# Antibody variants against a PF08974 domain protein

The target is a PF08974 domain protein from Bacillota: MKIDFDNKQMDLLNKIGFPFSLSEDLSDDDILLIDEKVSEYFQLNGIDNDRVNDIGFLCESIIDCIS

The starting antibody Fv, numbered sequentially along each chain: VH: EVQLVQSGAEVKKPGESLKISCKGSGYRFAIRYIAWVRQMPGKGLEWMGMIFPRDSVTRYSPSFQGQVTISADKSITTAYLQWSSLKASDTAMYYCARDYRLSRGVYAYWGQGTLVTVSS VL: DIVMTQTPLSSPVTLGQPASISCRSSQSVEYSDEHIRLSWLQQRPGQPPRLLIYKASTRASGVPDRFSGSGAGTDFTLKISRVEAEDVGVYYCMQYFELPFTFGGGTKVEIK

A model of the two together, with the target as the first chain:
Amino acid sequence: MKIDFDNKQMDLLNKIGFPFSLSEDLSDDDILLIDEKVSEYFQLNGIDNDRVNDIGFLCESIIDCIS
Amino acid sequence: EVQLVQSGAEVKKPGESLKISCKGSGYRFAIRYIAWVRQMPGKGLEWMGMIFPRDSVTRYSPSFQGQVTISADKSITTAYLQWSSLKASDTAMYYCARDYRLSRGVYAYWGQGTLVTVSS
Amino acid sequence: DIVMTQTPLSSPVTLGQPASISCRSSQSVEYSDEHIRLSWLQQRPGQPPRLLIYKASTRASGVPDRFSGSGAGTDFTLKISRVEAEDVGVYYCMQYFELPFTFGGGTKVEIK
Repeated sequence: MKIDFDNKQMDLLNKIGFPFSLSEDLSDDDILLIDEKVSEYFQLNGIDNDRVNDIGFLCESIIDCIS
Repeated sequence: EVQLVQSGAEVKKPGESLKISCKGSGYRFAIRYIAWVRQMPGKGLEWMGMIFPRDSVTRYSPSFQGQVTISADKSITTAYLQWSSLKASDTAMYYCARDYRLSRGVYAYWGQGTLVTVSS
Repeated sequence: DIVMTQTPLSSPVTLGQPASISCRSSQSVEYSDEHIRLSWLQQRPGQPPRLLIYKASTRASGVPDRFSGSGAGTDFTLKISRVEAEDVGVYYCMQYFELPFTFGGGTKVEIK
């Protein structure tokens, strides 16, 4: 599966870091790793005082793309 | 497919303890919130709280804080709702629900419900 | 807590006619970029709730296009363009903008 992430999405994904190219065809295992790491990043960084912040919106959008 | 299967109906007396369950399947259980929702007989829906199973971080509605315990066991992909001492006013249908993707509070998936009846 | 107020309490409707349900929040449920955190649920008799609409106007998968949502800020509307027998049940709005998440009191749709 090839996914065209936008610039903000790519910046976050590159900050998180993955052992594969985000711009090439992604395997099912690659998608699972993105899902796991982005979901954890959301939990740690995407929520302020019971509200979703800008990082959280970005995480939500990435999960939408891989779903 | 995502499924949430809840434990069966319970008939209890006031003062008894109870733990009901919600087993998730068809998705990565640890990285999605599970919420509990109460519906008293003939009444509307009430959000009770939610848990992120990976880190066990729980959030409660103030109305339910200290009244119930929400927990999860990742090894068997199961969330729990627990009372240490039931009251007659705990008689209700209890649903578990899971978020649509990461959208906290967008409840796309629901368990079938667990009816809890508490009477003397 | 954000209070969600639904009207009407009951909406008897002739089969094939439209229905309209109002939901008002005690404060805005919208982030600065129009990220509206308002959903609509349907509960048919004897069934668990079912997601119909999220983000105020986005239909969930498998929801017929006769259901539509609209609104912004504090005032939201669910419309059923042509009510069918299977649409009987109770409809709830829900805000997921901030904890605790809260539901409206429900609107019963029934065929008259």

Every structure and binding outcome described here is computed, not measured.

## 1. Heavy-chain R32

Heavy-chain R32 forms a salt bridge with target D35 and a hydrogen bond with target S39. What does R to P at position 32 do?

Result: It is predicted to impair binding severely, and no reliable complex emerges. Proline can supply neither interaction and may also distort the loop.

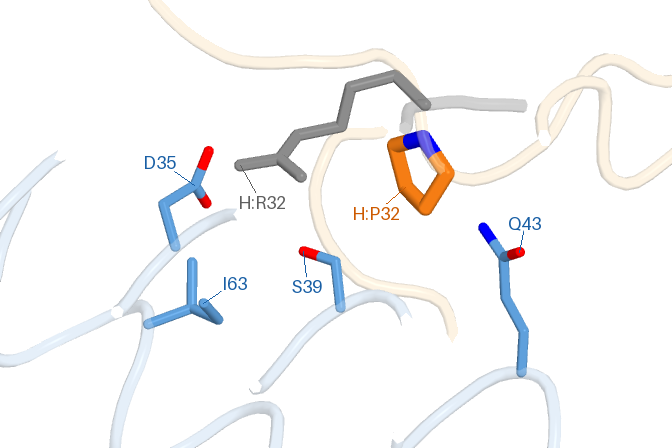
R to P at heavy-chain position 32, with the old side chain gray, the new one orange, and target D35, S39, Q43 and I63 blue. Here and below, any dashes link polar atoms that lie close in one sampled model; the description keeps to bonds found in a majority of the models.

## 2. Light-chain L99

Light-chain L99 rests against target D50. How does L to R at position 99 fare?

Result: The variant is a far poorer predicted binder, with an uncertain placement on the target. Despite its complementary charge, arginine may be too long for this spot.

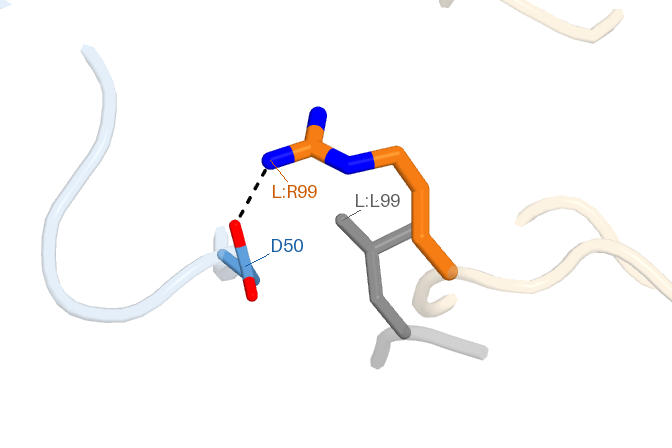
L to R at light-chain position 99, beside target D50.

## 3. Heavy-chain Y33

Heavy-chain Y33 hydrogen-bonds to target Q43. What follows from Y to S at position 33?

Result: The mutation is predicted to diminish binding. Serine hardly reaches target Q43, which also loses its hydrogen bond to heavy-chain D55. Keeping a hydroxyl is apparently not enough without tyrosine's reach.

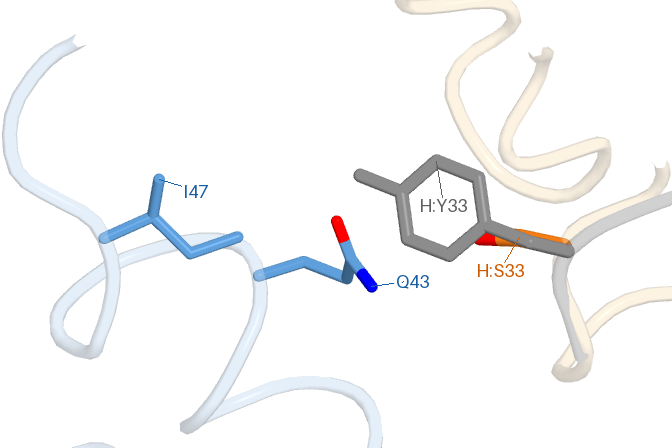
Y to S at heavy-chain position 33, with target Q43 and I47.

## 4. Heavy-chain R28 and light-chain L99

Heavy-chain R28 salt-bridges target E36 and hydrogen-bonds to the backbone of target L32, while light-chain L99 touches target D50. What about R to Y at position 28 with L to S at position 99?

Result: The pair is predicted to improve binding and is carried forward. The tyrosine lies against target E36 and hydrogen-bonds to it, the serine hydrogen-bonds to target D50, and heavy-chain R104 gains a salt bridge to that aspartate. Either mutation could be responsible.

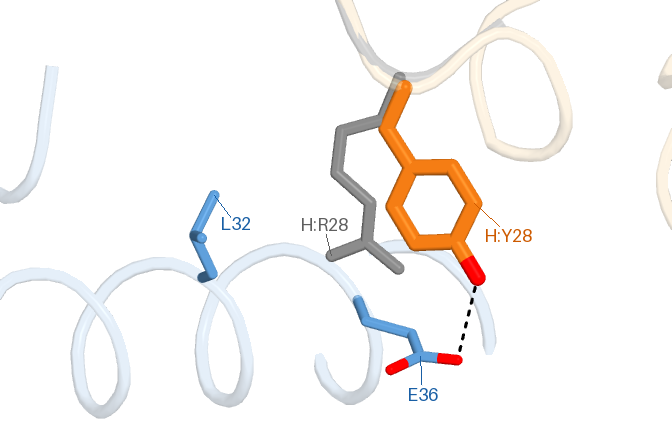
R to Y at heavy-chain position 28, with target L32 and E36.

## 5. Heavy-chain R104

Heavy-chain R104 lies against target F42 and I47, and holds target D50 by a salt bridge and a hydrogen bond. What happens with R to F at position 104?

Result: This is predicted to boost binding, and it joins the best design so far. The ring contacts target F42, I47 and V52, and heavy-chain Y33 settles against target F42 and Q43. Covering this hydrophobic patch seems to outweigh the lost salt bridges from heavy-chain R104 and R59 to target D50.

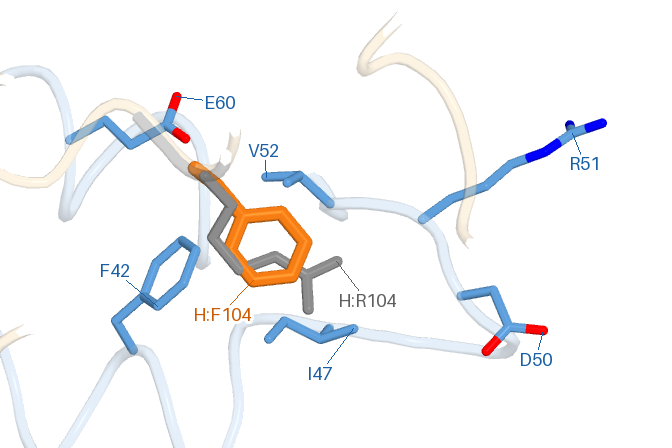
R to F at heavy-chain position 104, with target F42, I47, D50 and V52.

## 6. Heavy-chain R59 and light-chain R37

Heavy-chain R59 now touches target I47, while light-chain R37 contacts target F57 and salt-bridges target E60. Where do R to K at position 59 and R to G at position 37 lead?

Result: Together they are predicted to diminish binding sharply. Lysine pairs with target D50, but glycine makes no lasting contact. Losing the light-chain arginine is a plausible cause, though it is not tested alone.

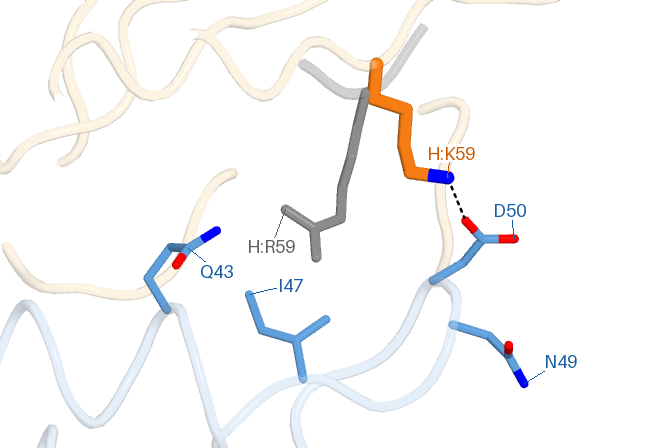
R to K at heavy-chain position 59, with target Q43, I47, N49 and D50.

## 7. Heavy-chain R59

With heavy-chain R59 lying against target I47, what does R to L at position 59 do?

Result: It gives a poorer predicted binder. Leucine misses target I47 and only grazes target D50, and heavy-chain D55 lets go of target Q43. Arginine's length may matter more here than added hydrophobicity.

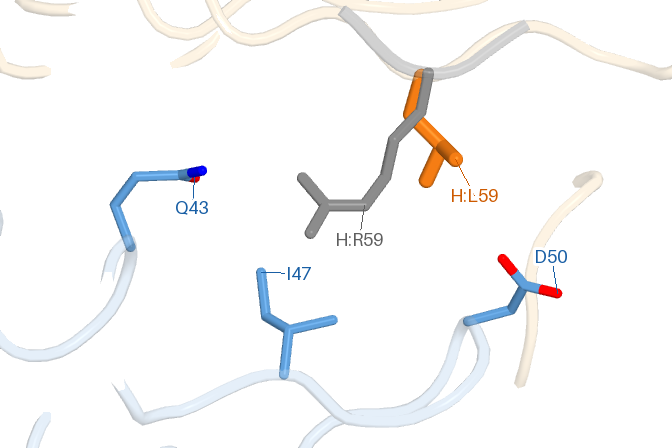
R to L at heavy-chain position 59, with target Q43, I47 and D50.

## 8. Heavy-chain F52

Heavy-chain F52 presses against target Q43. How does F to N at position 52 compare?

Result: It is predicted to impair binding greatly. Asparagine scarcely meets target Q43, and heavy-chain Y33 loses both its hydrogen bond there and its contact with target F42. The phenylalanine ring probably supports this cluster in a way a small amide cannot.

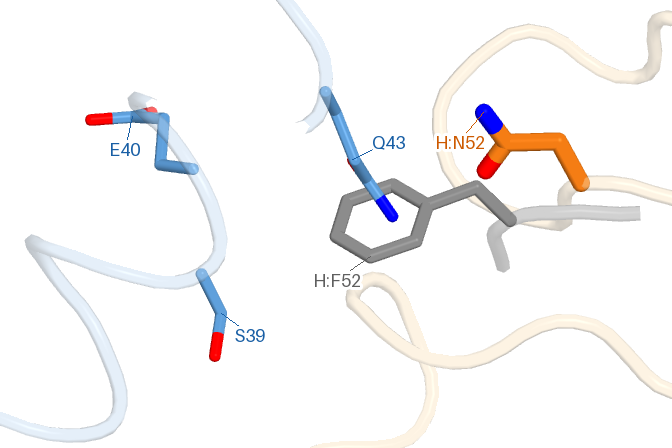
F to N at heavy-chain position 52, with target S39, E40 and Q43.

## 9. Heavy-chain L102

Heavy-chain L102 nestles among S39, F42, C59 and I63 on the target's helices. What comes of L to Y at position 102?

Result: A much poorer predicted binder emerges. Tyrosine gives up those contacts and lies against target E60, suggesting that the pocket is too tight for a larger, polar-tipped ring.

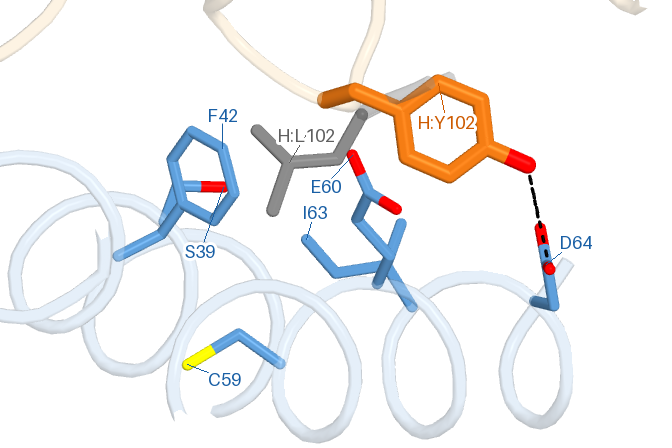
L to Y at heavy-chain position 102, with target S39, F42, C59, E60 and I63.

## 10. Heavy-chain R32 and light-chain Y31

Heavy-chain R32 engages target D35 and S39. Light-chain Y31 touches target R51 and F57 and hydrogen-bonds to the backbone of target V52. What if R to N at position 32 accompanies Y to H at position 31?

Result: The combination is predicted to diminish binding steeply, leaving no dependable pose to inspect. Lost charge and a shorter ring could both contribute, but their effects cannot be separated.

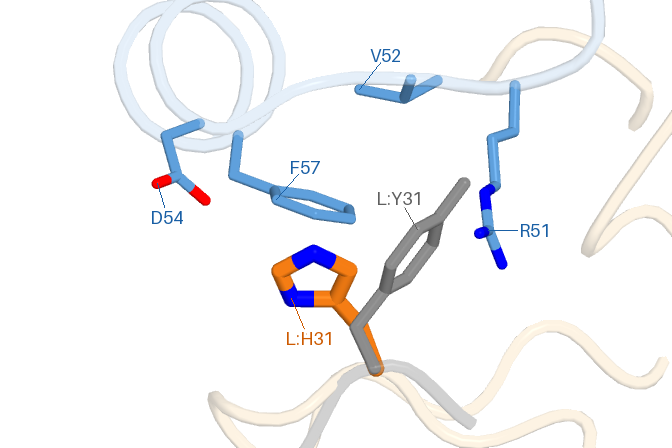
Y to H at light-chain position 31, with target R51, V52, D54 and F57.

## 11. Heavy-chain I31 and light-chain E98

Heavy-chain I31 sits against target D35, E36 and S39, and light-chain E98 salt-bridges target R51. What is the effect of I to G at position 31 plus E to D at position 98?

Result: The variant is a far poorer predicted binder. The antibody shifts, and both new residues only brush the target. Removing one side chain and shortening the other may loosen two separate anchors.

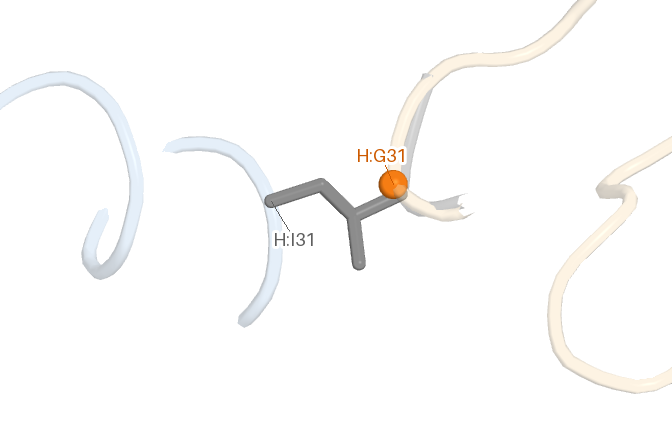
I to G at heavy-chain position 31, with the earlier binder overlaid on the new pose.

## 12. Heavy-chain D55 and light-chain S99

Heavy-chain D55 hydrogen-bonds to target Q43, and light-chain S99 shares a backbone hydrogen bond with target D50. How do D to T at position 55 and S to L at position 99 fare together?

Result: Predicted binding is essentially unchanged, so the pair is not kept. Both bonds survive and threonine also touches target E40, but heavy-chain Y33 loses its hydrogen bond to target Q43. Gains and losses may cancel.

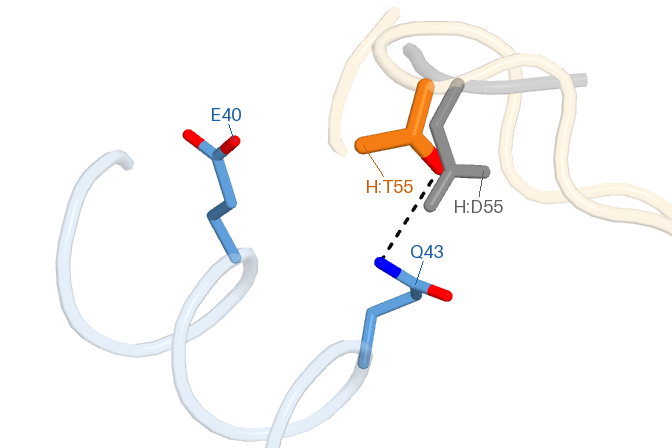
D to T at heavy-chain position 55, with target E40 and Q43.

## 13. Heavy-chain Y33

In the best design so far, heavy-chain Y33 touches target F42 and Q43 and hydrogen-bonds to the latter. What does Y to L at position 33 bring?

Result: Leucine is predicted to impair binding. It makes little contact with target Q43, and heavy-chain D55 disengages too. Since serine also falls short, the position seems to need ring and hydroxyl together.

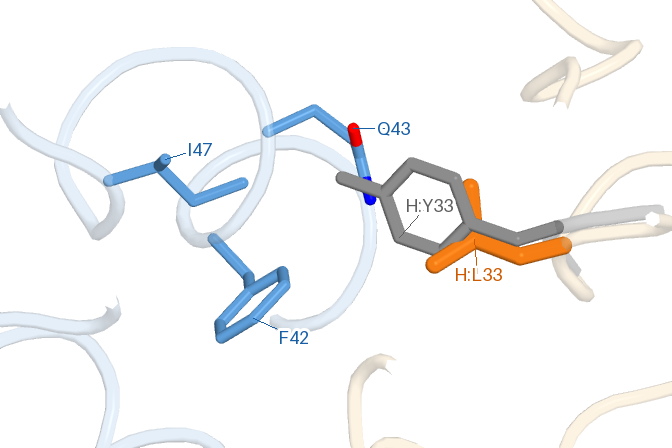
Y to L at heavy-chain position 33, with target F42, Q43 and I47.

## 14. Heavy-chain Y33 and R54

Heavy-chain Y33 contacts target F42 and Q43, while heavy-chain R54 salt-bridges target E36 and E40. What about Y to T at position 33 with R to N at position 54?

Result: These mutations are predicted to diminish binding greatly. Threonine only skims target Q43, and neutral asparagine forms neither salt bridge. The drop exceeds those from replacing the tyrosine alone, hinting that the charge matters, although threonine is untested by itself.

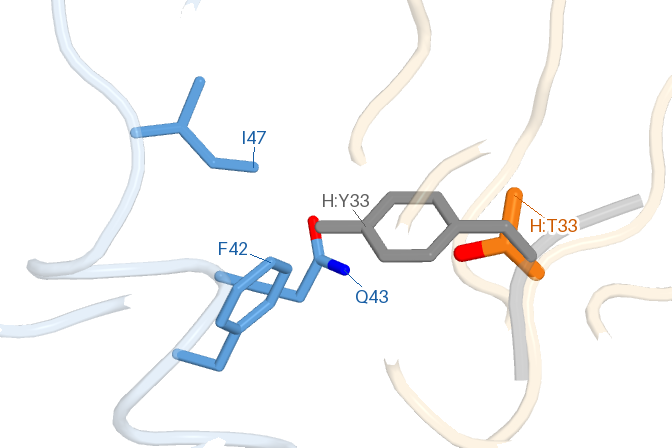
Y to T at heavy-chain position 33, with target F42, Q43 and I47.

## 15. Light-chain S99

Light-chain S99 touches target D50, their backbones joined by a hydrogen bond. What does S to L at position 99 do alone?

Result: Restoring leucine is predicted to improve binding, and it is kept. Its own contacts match serine's and do not explain the gain. Elsewhere, heavy-chain L102 and F104 gain contacts with target E60, and light-chain R37 reaches target V52. In hindsight, heavy-chain Y28 probably drives the gain in variant 4, and heavy-chain T55 probably offsets leucine's benefit in variant 12.

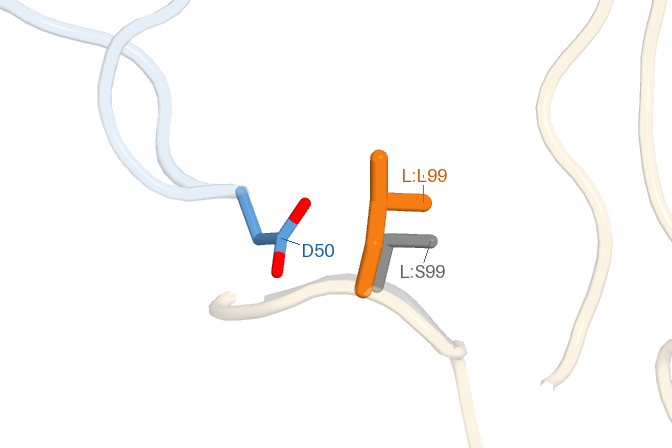
S to L at light-chain position 99, beside target D50.

## What the target wants from a binder

Variant 15 is the best overall and a far better predicted binder than the start. It differs by two heavy-chain mutations, R to Y at position 28 and R to F at position 104.

Its sequence: VH: EVQLVQSGAEVKKPGESLKISCKGSGYYFAIRYIAWVRQMPGKGLEWMGMIFPRDSVTRYSPSFQGQVTISADKSITTAYLQWSSLKASDTAMYYCARDYRLSFGVYAYWGQGTLVTVSS VL: DIVMTQTPLSSPVTLGQPASISCRSSQSVEYSDEHIRLSWLQQRPGQPPRLLIYKASTRASGVPDRFSGSGAGTDFTLKISRVEAEDVGVYYCMQYFELPFTFGGGTKVEIK

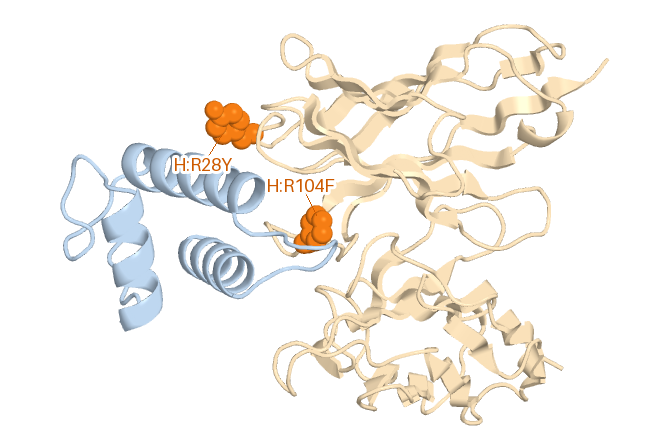
The final complex, with the target pale blue, the binder pale orange and side chains that differ from the start as orange spheres.

The predictions favor well-fitted nonpolar side chains at the hydrophobic patch: heavy-chain L102 among target F42, C59 and I63, and heavy-chain F104 over target F42, I47 and V52. They favor aromatic heavy-chain Y33 and F52 around target Q43, leucine at light-chain position 99 beside target D50, and probably tyrosine at heavy-chain position 28.

Complementary charges complete the modelled interface. Heavy-chain R32 meets target D35, heavy-chain R54 meets target E36 and E40, light-chain R37 meets target E60, and light-chain E98 meets target R51. Their individual worth is less certain, since most change only in paired mutations.

The predictions argue against shrinking the rings around target Q43, putting tyrosine in the leucine pocket, shortening heavy-chain R59 to leucine, placing proline at heavy-chain position 32, or adding arginine simply because an acidic residue is nearby.